The target is the bacterial UPF0235 protein COU81_01350.

Target sequence: MGNKLLHIRVTPRAKKELIKKVGDELKIYVNAPAVDGRANVSAVRLLAKYLDVKASQIEIIKGDKSRNKIVRII

Starting nanobody: QVQLVESGGGLVQAGGSLRLSCAASGSISGLGIMGWYRQAPGKERELVAAIAGSFGDTYYADSVKGRFTISRDNAKNTVYLQMNSLKPEDTAVYYCAAHVGNLIYEYWGQGTQVTVSS

Computed backbone of the complex, before any changes:
């Protein structure tokens, strides 16, 4: 059932890791820097916990190098 | 509640074009991410294209890049899929979907058949 889409915005190098709901997107704050995909890995891990799914179920389908991303939950 | 109605499907020869429309109605405070999915007989439903937010970030499956274009008319609450250079492999039922409220609400149209003959 890989048909759920979510719009997220990732803020790297945040002091505290958290997820906020803002309108129709999730704002995700991670400690990791935006270097070599580290922020993306941290964001996916945090989002997986938030949604109670496995990290392997989360795919960034657009915006790999952008703070604004479209993700798919499979 | 939001209702999605697809239109524009049909029979077309390979190399031809079709434009699908998805009109949204009902209590809409924002459409979130709108997507077009397709399902061929015996296959799983697959995401074809998506458009997110008022700024129009778009995604396309590799199999349709360069041939299909998703767009949104906010004044009409309508999303379009322009399908060019159609191939028999594009034959499927095409569904419009809206993903709203950070996965709280998911709305689907009933689908429109696209058949591409060779």
């Amino acid at each position: 059932m890989g048909n759920k889409l979510l719009h997220i915005r990732v803020t790297p190098r945040a002091k505290k890791e958290l997820i906020k709901k803002v309108g129709d997107e999730l704002k995700i704050y991670v400690n990791a820097p935006a270097v070599d995909g580290r922020a993306n890995v941290s964001a996916v891990r945090l989002l997986a916990k938030y949604l109670d799914v496995k990290a392997s179920q989360i795919e960034i389908i657009k915006g790999d190098k952008s703070r604004n991303k479209i993700v798919r939950i499979i | 509640q939001v209702q999605l109605v697809e239109s524009g499907g049909g029979l077309v020869q390979a190399g031809g074009s079709l434009r699908l429309s998805c009109a949204a109605s009902g209590s809409i405070s924002g459409l979130g991410i709108m997507g077009w999915y397709r399902q061929a007989p015996g296959k799983e439903r697959e995401l074809v294209a998506a458009i997110a937010g008022s700024f129009g970030d778009t995604y396309y499956a590799d199999s349709v890049k360069g041939r299909f274009t998703i767009s949104r008319d906010n004044a009409k609450n309508t999303v379009y899929l322009q399908m060019n250079s159609l191939k028999p492999e594009d034959t499927a039922v095409y569904y419009c979907a809206a993903h709203v409220g950070n996965l709280i609400y998911e709305y689907w149209g009933q689908g429109t058949q696209v058949t591409v003959s060779s």

Every structure and every change in binding described here comes from computation, and none has been measured.

The first design makes three substitutions in the nanobody: A50V in CDR2, and G101Y and L103Y in CDR3. A50 and G101 only graze the target's L5 and D24, respectively, while L103 rests against its K4, L6 and L51. The combination is predicted to be harmful, so the starting nanobody remains the baseline. No reliable bound structure emerges. All three side chains grow, which may crowd the interface, but the blame cannot be assigned to any one.

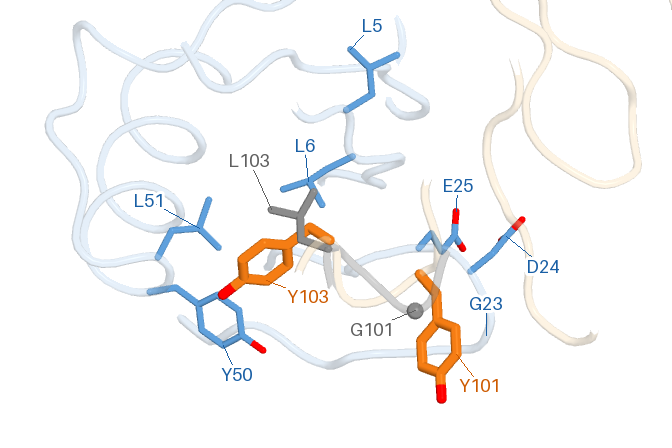
L103Y and G101Y near target L6, D24 and L51, with old side chains in gray, new ones in orange and target residues in blue. Only one of the repeated predictions is pictured each time, with dashes for its possible hydrogen bonds; the text follows the consensus of the predictions, so the two can differ.

H99L replaces a CDR3 histidine that lies against target K4 and L5. This too is predicted to be harmful and is dropped. The nanobody can no longer be placed with confidence, perhaps because this spot needs a side chain capable of polar interactions, which leucine cannot offer.

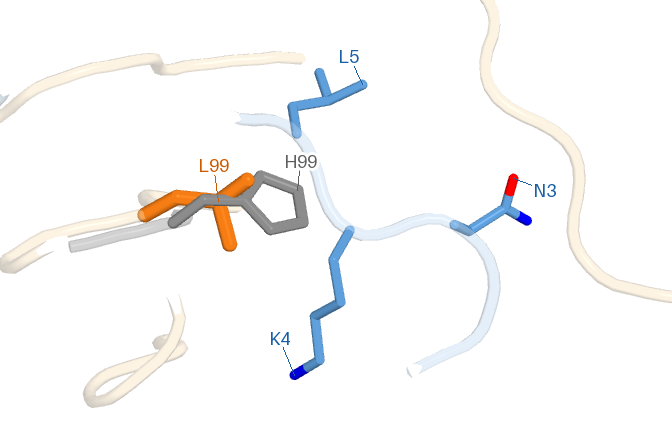
H99L beside target N3, K4 and L5.

G101N gives a small polar side chain to the glycine that brushes target D24. It is predicted to be harmless but brings no gain, so glycine stays. The asparagine finds no lasting partner on the target.

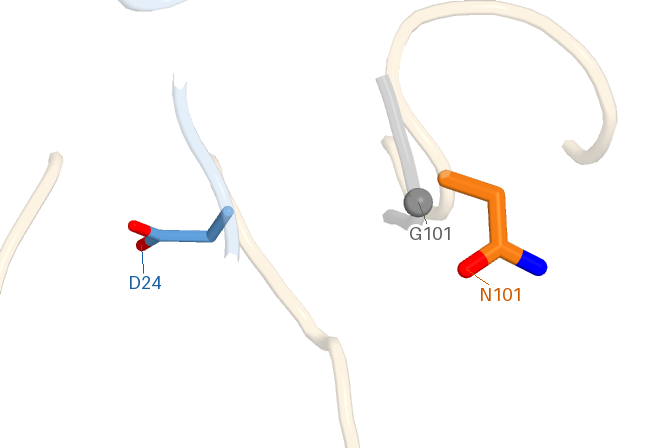
G101N beside target D24.

In CDR1, G32N makes the same exchange at another glycine that just reaches target D24. The prediction is that it helps, and this design becomes the baseline. N32 hydrogen-bonds to the backbone of target H7 and D24 and leans on H7. Its amide probably anchors the loop well enough to outweigh two lost contacts, those of the nanobody's I33 with target H7 and its A52 with target I70.

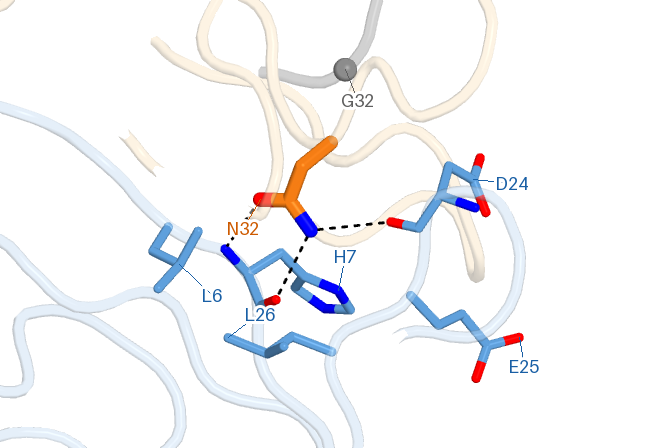
G32N among target L6, H7, D24 and E25.

The next design combines Y59S in CDR2 with L103I and E106W in CDR3. In the baseline, Y59 lies on target I61 and E106 on target K4, while L103 touches target K4, L6, L51 and I73 and makes a backbone hydrogen bond to K4. Together they are predicted to be very harmful, and none is kept. With no dependable complex to inspect, the cause could be the lost aromatic ring, the reshaped side chain at 103, the bulky tryptophan replacing an acid near a lysine, or some mixture.

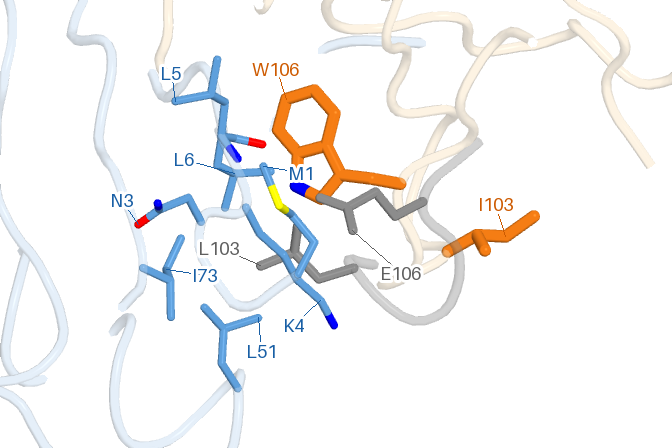
E106W and L103I laid onto the earlier design's pose, near target K4, L6, L51 and I73.

T58A trims a CDR2 residue whose backbone hydrogen-bonds to target K62. The trim is predicted to be harmful, and threonine stays. The backbone bond survives, but the neighboring D57 loses its hydrogen bond to target H7. Threonine's branched side chain favors an extended backbone, so it may hold this stretch of the nanobody in shape.

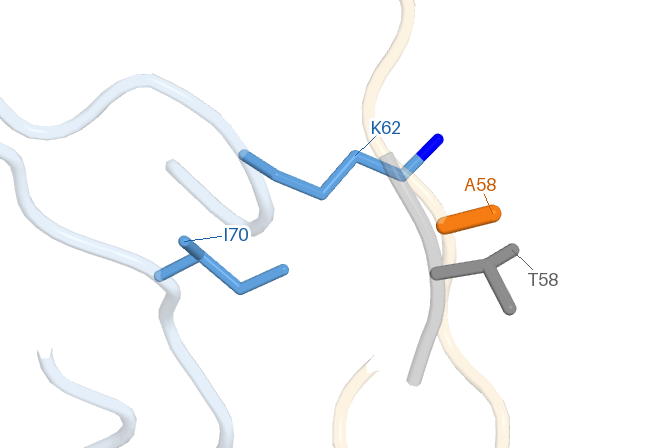
T58A beside target K62 and I70.

L31I rearranges a CDR1 side chain that has only glancing contact with target D24. It is predicted to be helpful and joins G32N in the baseline. Isoleucine touches D24 just as faintly, so the contacts do not explain the gain.

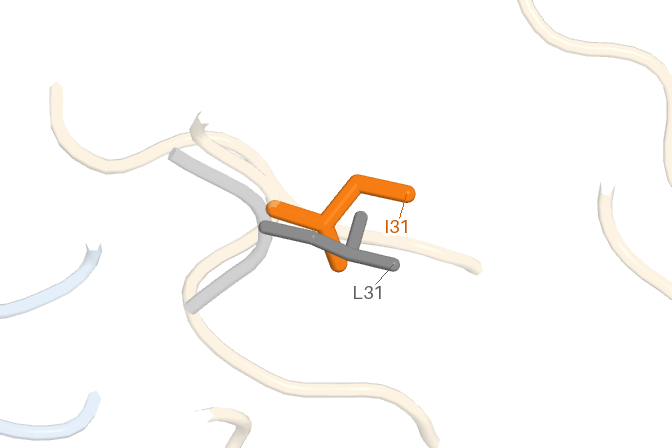
L31I, with no target residue close enough to draw.

D57Y puts an aromatic ring in place of the CDR2 aspartate that touches and hydrogen-bonds to target H7. The predicted effect is neutral, and the baseline is unchanged. Tyrosine reaches target K62, N68, K69 and I70 and bonds to the backbone of N68. However, the contacts with H7 go, as does a hydrogen bond from the nanobody's S54 to target D24, so gains and losses appear to cancel.

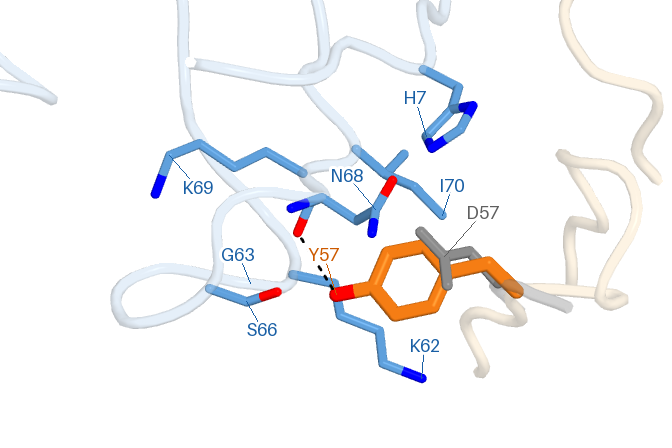
D57Y among target H7, K62, N68, K69 and I70.

G101L returns to the CDR3 glycine, which in the current baseline skims target L6, L26 and Y50. Leucine is predicted to be helpful and is carried forward. It settles against target K21 and D24. Elsewhere, the nanobody's H99 gains a hydrogen bond to the backbone of target L5 and its W108 meets target N3, while its L103 lets go of target K4 and I73. Even charged residues have carbon stretches to pack against, and leucine probably uses that surface better than asparagine does. Tyrosine at this position appears only alongside other substitutions, so it offers no clean comparison.

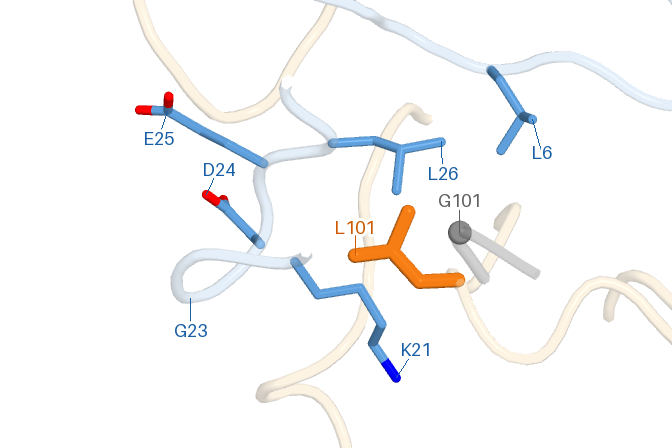
G101L among target L6, K21, D24 and L26.

H99N alters the histidine that now both touches target K4 and L5 and bonds to the L5 backbone. It is predicted to be harmless, with no advantage, and is not adopted. Asparagine keeps the hydrogen bond but not the packing, and the nanobody's Y37 and W108 stop resting on target N3. Set beside H99L, this suggests that polarity matters more here than bulk.

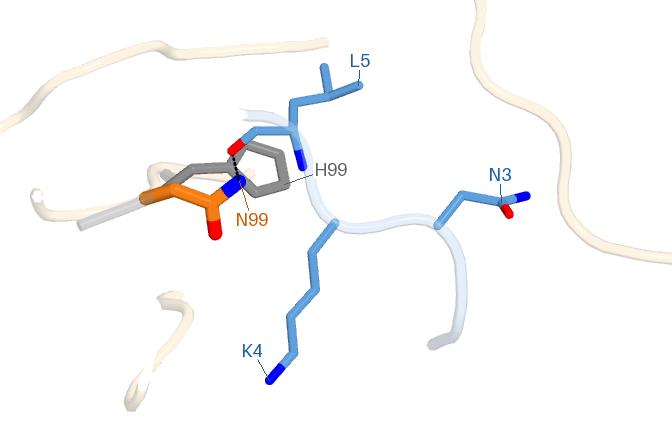
H99N beside target N3, K4 and L5.

H99E puts a negative charge on that same position next to target K4 and L5. Predicted binding is again about level, so histidine remains. Glutamate gives up the L5 hydrogen bond but forms a salt bridge with target K4 and touches K4 and L6, while the nanobody's W108 leaves target N3. One polar interaction can apparently stand in for another.

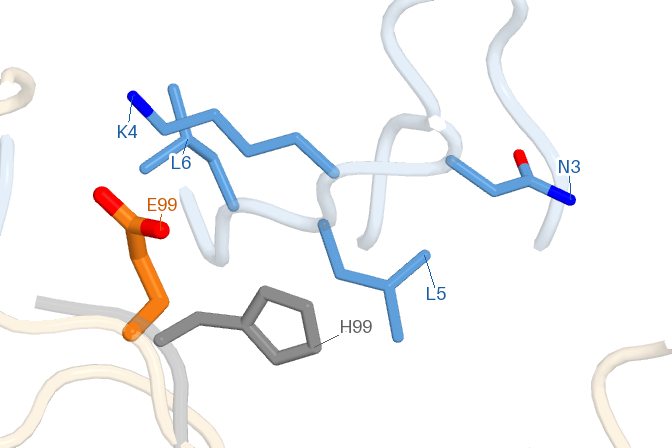
H99E beside target K4, L5 and L6.

I31P brings proline to the CDR1 position that hardly reaches target D24. It is predicted to be very harmful and is discarded. The faint contact persists, the nanobody's I104 gains a backbone hydrogen bond to target K4, and its D57 stops packing against target H7. These shifts hardly account for so large a loss. Proline restricts the backbone and lacks an amide hydrogen, so it may distort the loop that carries N32.

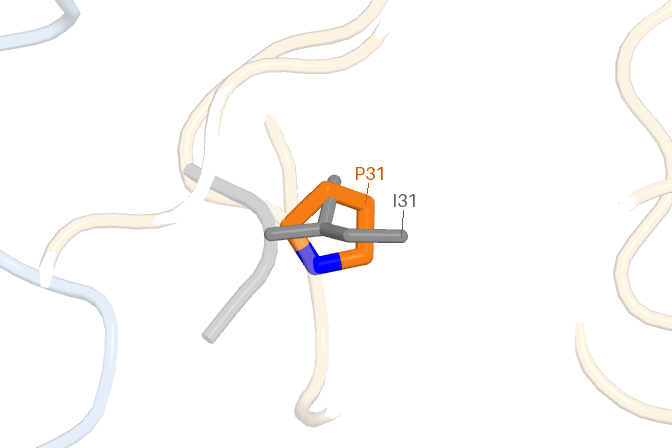
I31P, with no target residue near enough to show.

S29Y enlarges another CDR1 residue at the fringe of target D24. The change is predicted to be harmless but no improvement, and serine stays. The nanobody's L103 regains its backbone bond to target K4, yet the tyrosine itself still scarcely meets the target, which probably explains why its size matters so little.

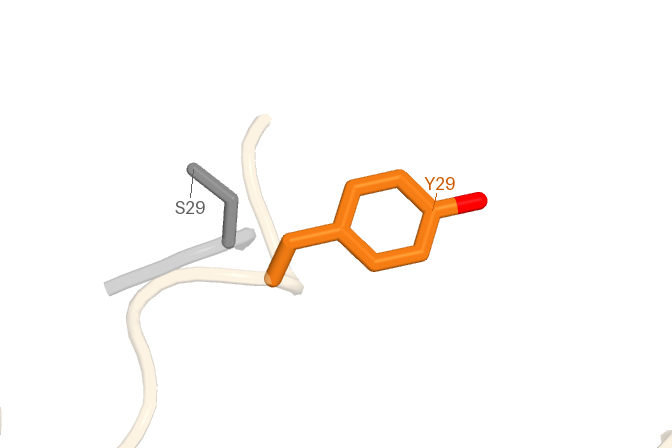
S29Y, with no target residue within drawing range.

Another design joins G53S and D57T in CDR2 with Y105R in CDR3. Beforehand, G53 brushes target D24, D57 touches and bonds to target H7, and the backbone of Y105 bonds to target K4. The set is predicted to be helpful, and all three enter the baseline. S53 now rests on target D24, T57 spans target H7 and I70, and the nanobody's F55 gains contacts with target R9 and N68. R105 has no consistent partner. A snugger CDR2 is a plausible reason, although no single substitution can be given the credit.

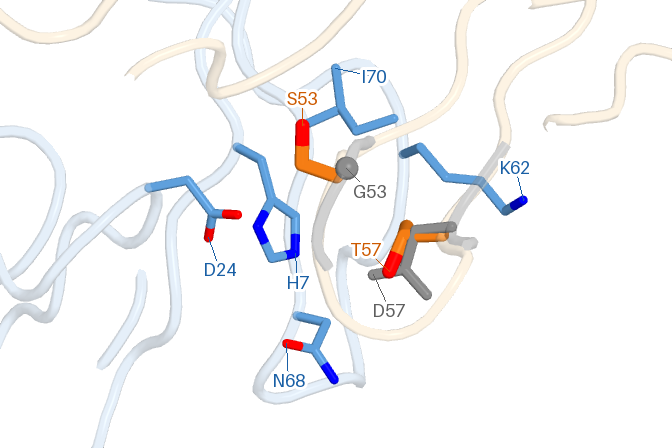
D57T and G53S among target H7, D24, N68 and I70.

F55L removes the CDR2 ring that lies against target R9 and N68. Losing it is predicted to be harmful, so phenylalanine is retained. Leucine only grazes N68, the nanobody's S54 switches its hydrogen bond from target D24 to E25, and its Y59 loses contact with target K62. A broad aromatic face likely suits the flat ends of arginine and asparagine better than leucine can.

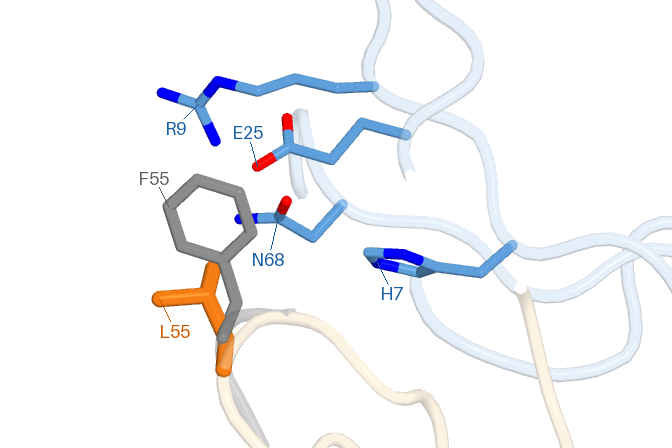
F55L among target H7, R9, E25 and N68.

Y59D swaps in a short acid for the CDR2 tyrosine lying across target I61 and K62. This is predicted to be very harmful and is rejected. No trustworthy binding arrangement is found. Despite the nearby lysine, the site probably needs a large side chain to cover the nonpolar I61, a reading that also fits the design containing Y59S.

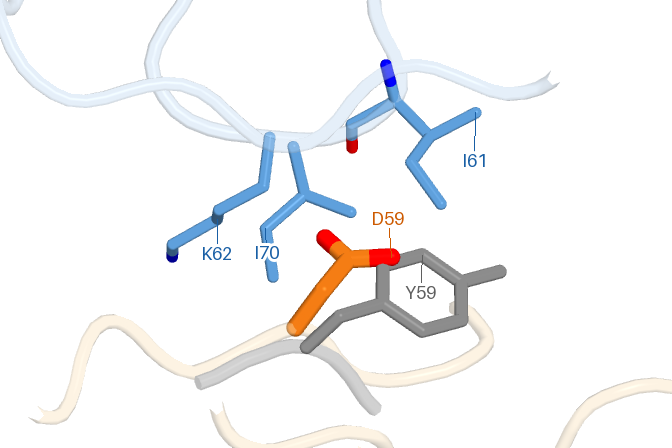
Y59D beside target I61, K62 and I70.

The best design overall carries L31I, G32N, G53S, D57T, G101L and Y105R. It is predicted to bind far better than the starting nanobody, and its interface is modelled with confidence.

Final sequence: QVQLVESGGGLVQAGGSLRLSCAASGSISGINIMGWYRQAPGKERELVAAIASSFGTTYYADSVKGRFTISRDNAKNTVYLQMNSLKPEDTAVYYCAAHVLNLIREYWGQGTQVTVSS

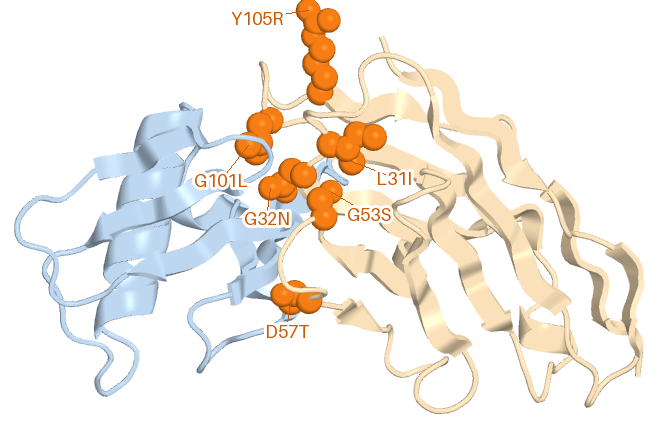
The whole final complex, with the target in pale blue, the nanobody in pale orange and the side chains that differ from the start as orange spheres.

Against this target, the predictions favor a binder that hydrogen-bonds to exposed backbone and packs closely around those bonds. On the nanobody, that means asparagine at 32 for target H7 and D24, a polar side chain at 99 for target K4 or L5, and leucine at 101 for target K21 and D24 through L26. The nanobody's I33, Y37 and L47 add contacts along target N3, L5 and L6, and its I104 meets target L51. In CDR2, the predictions favor aromatic rings at 55, for target R9 and N68, and at 59, for target I61 and K62, along with threonine at 58. S53 and T57 are favored as part of a set with R105, and in CDR1 isoleucine is preferred at 31 despite its minimal contact.

The changes to avoid, by the same predictions, are proline at 31, leucine at 99, alanine at 58 and the loss of either of those CDR2 rings.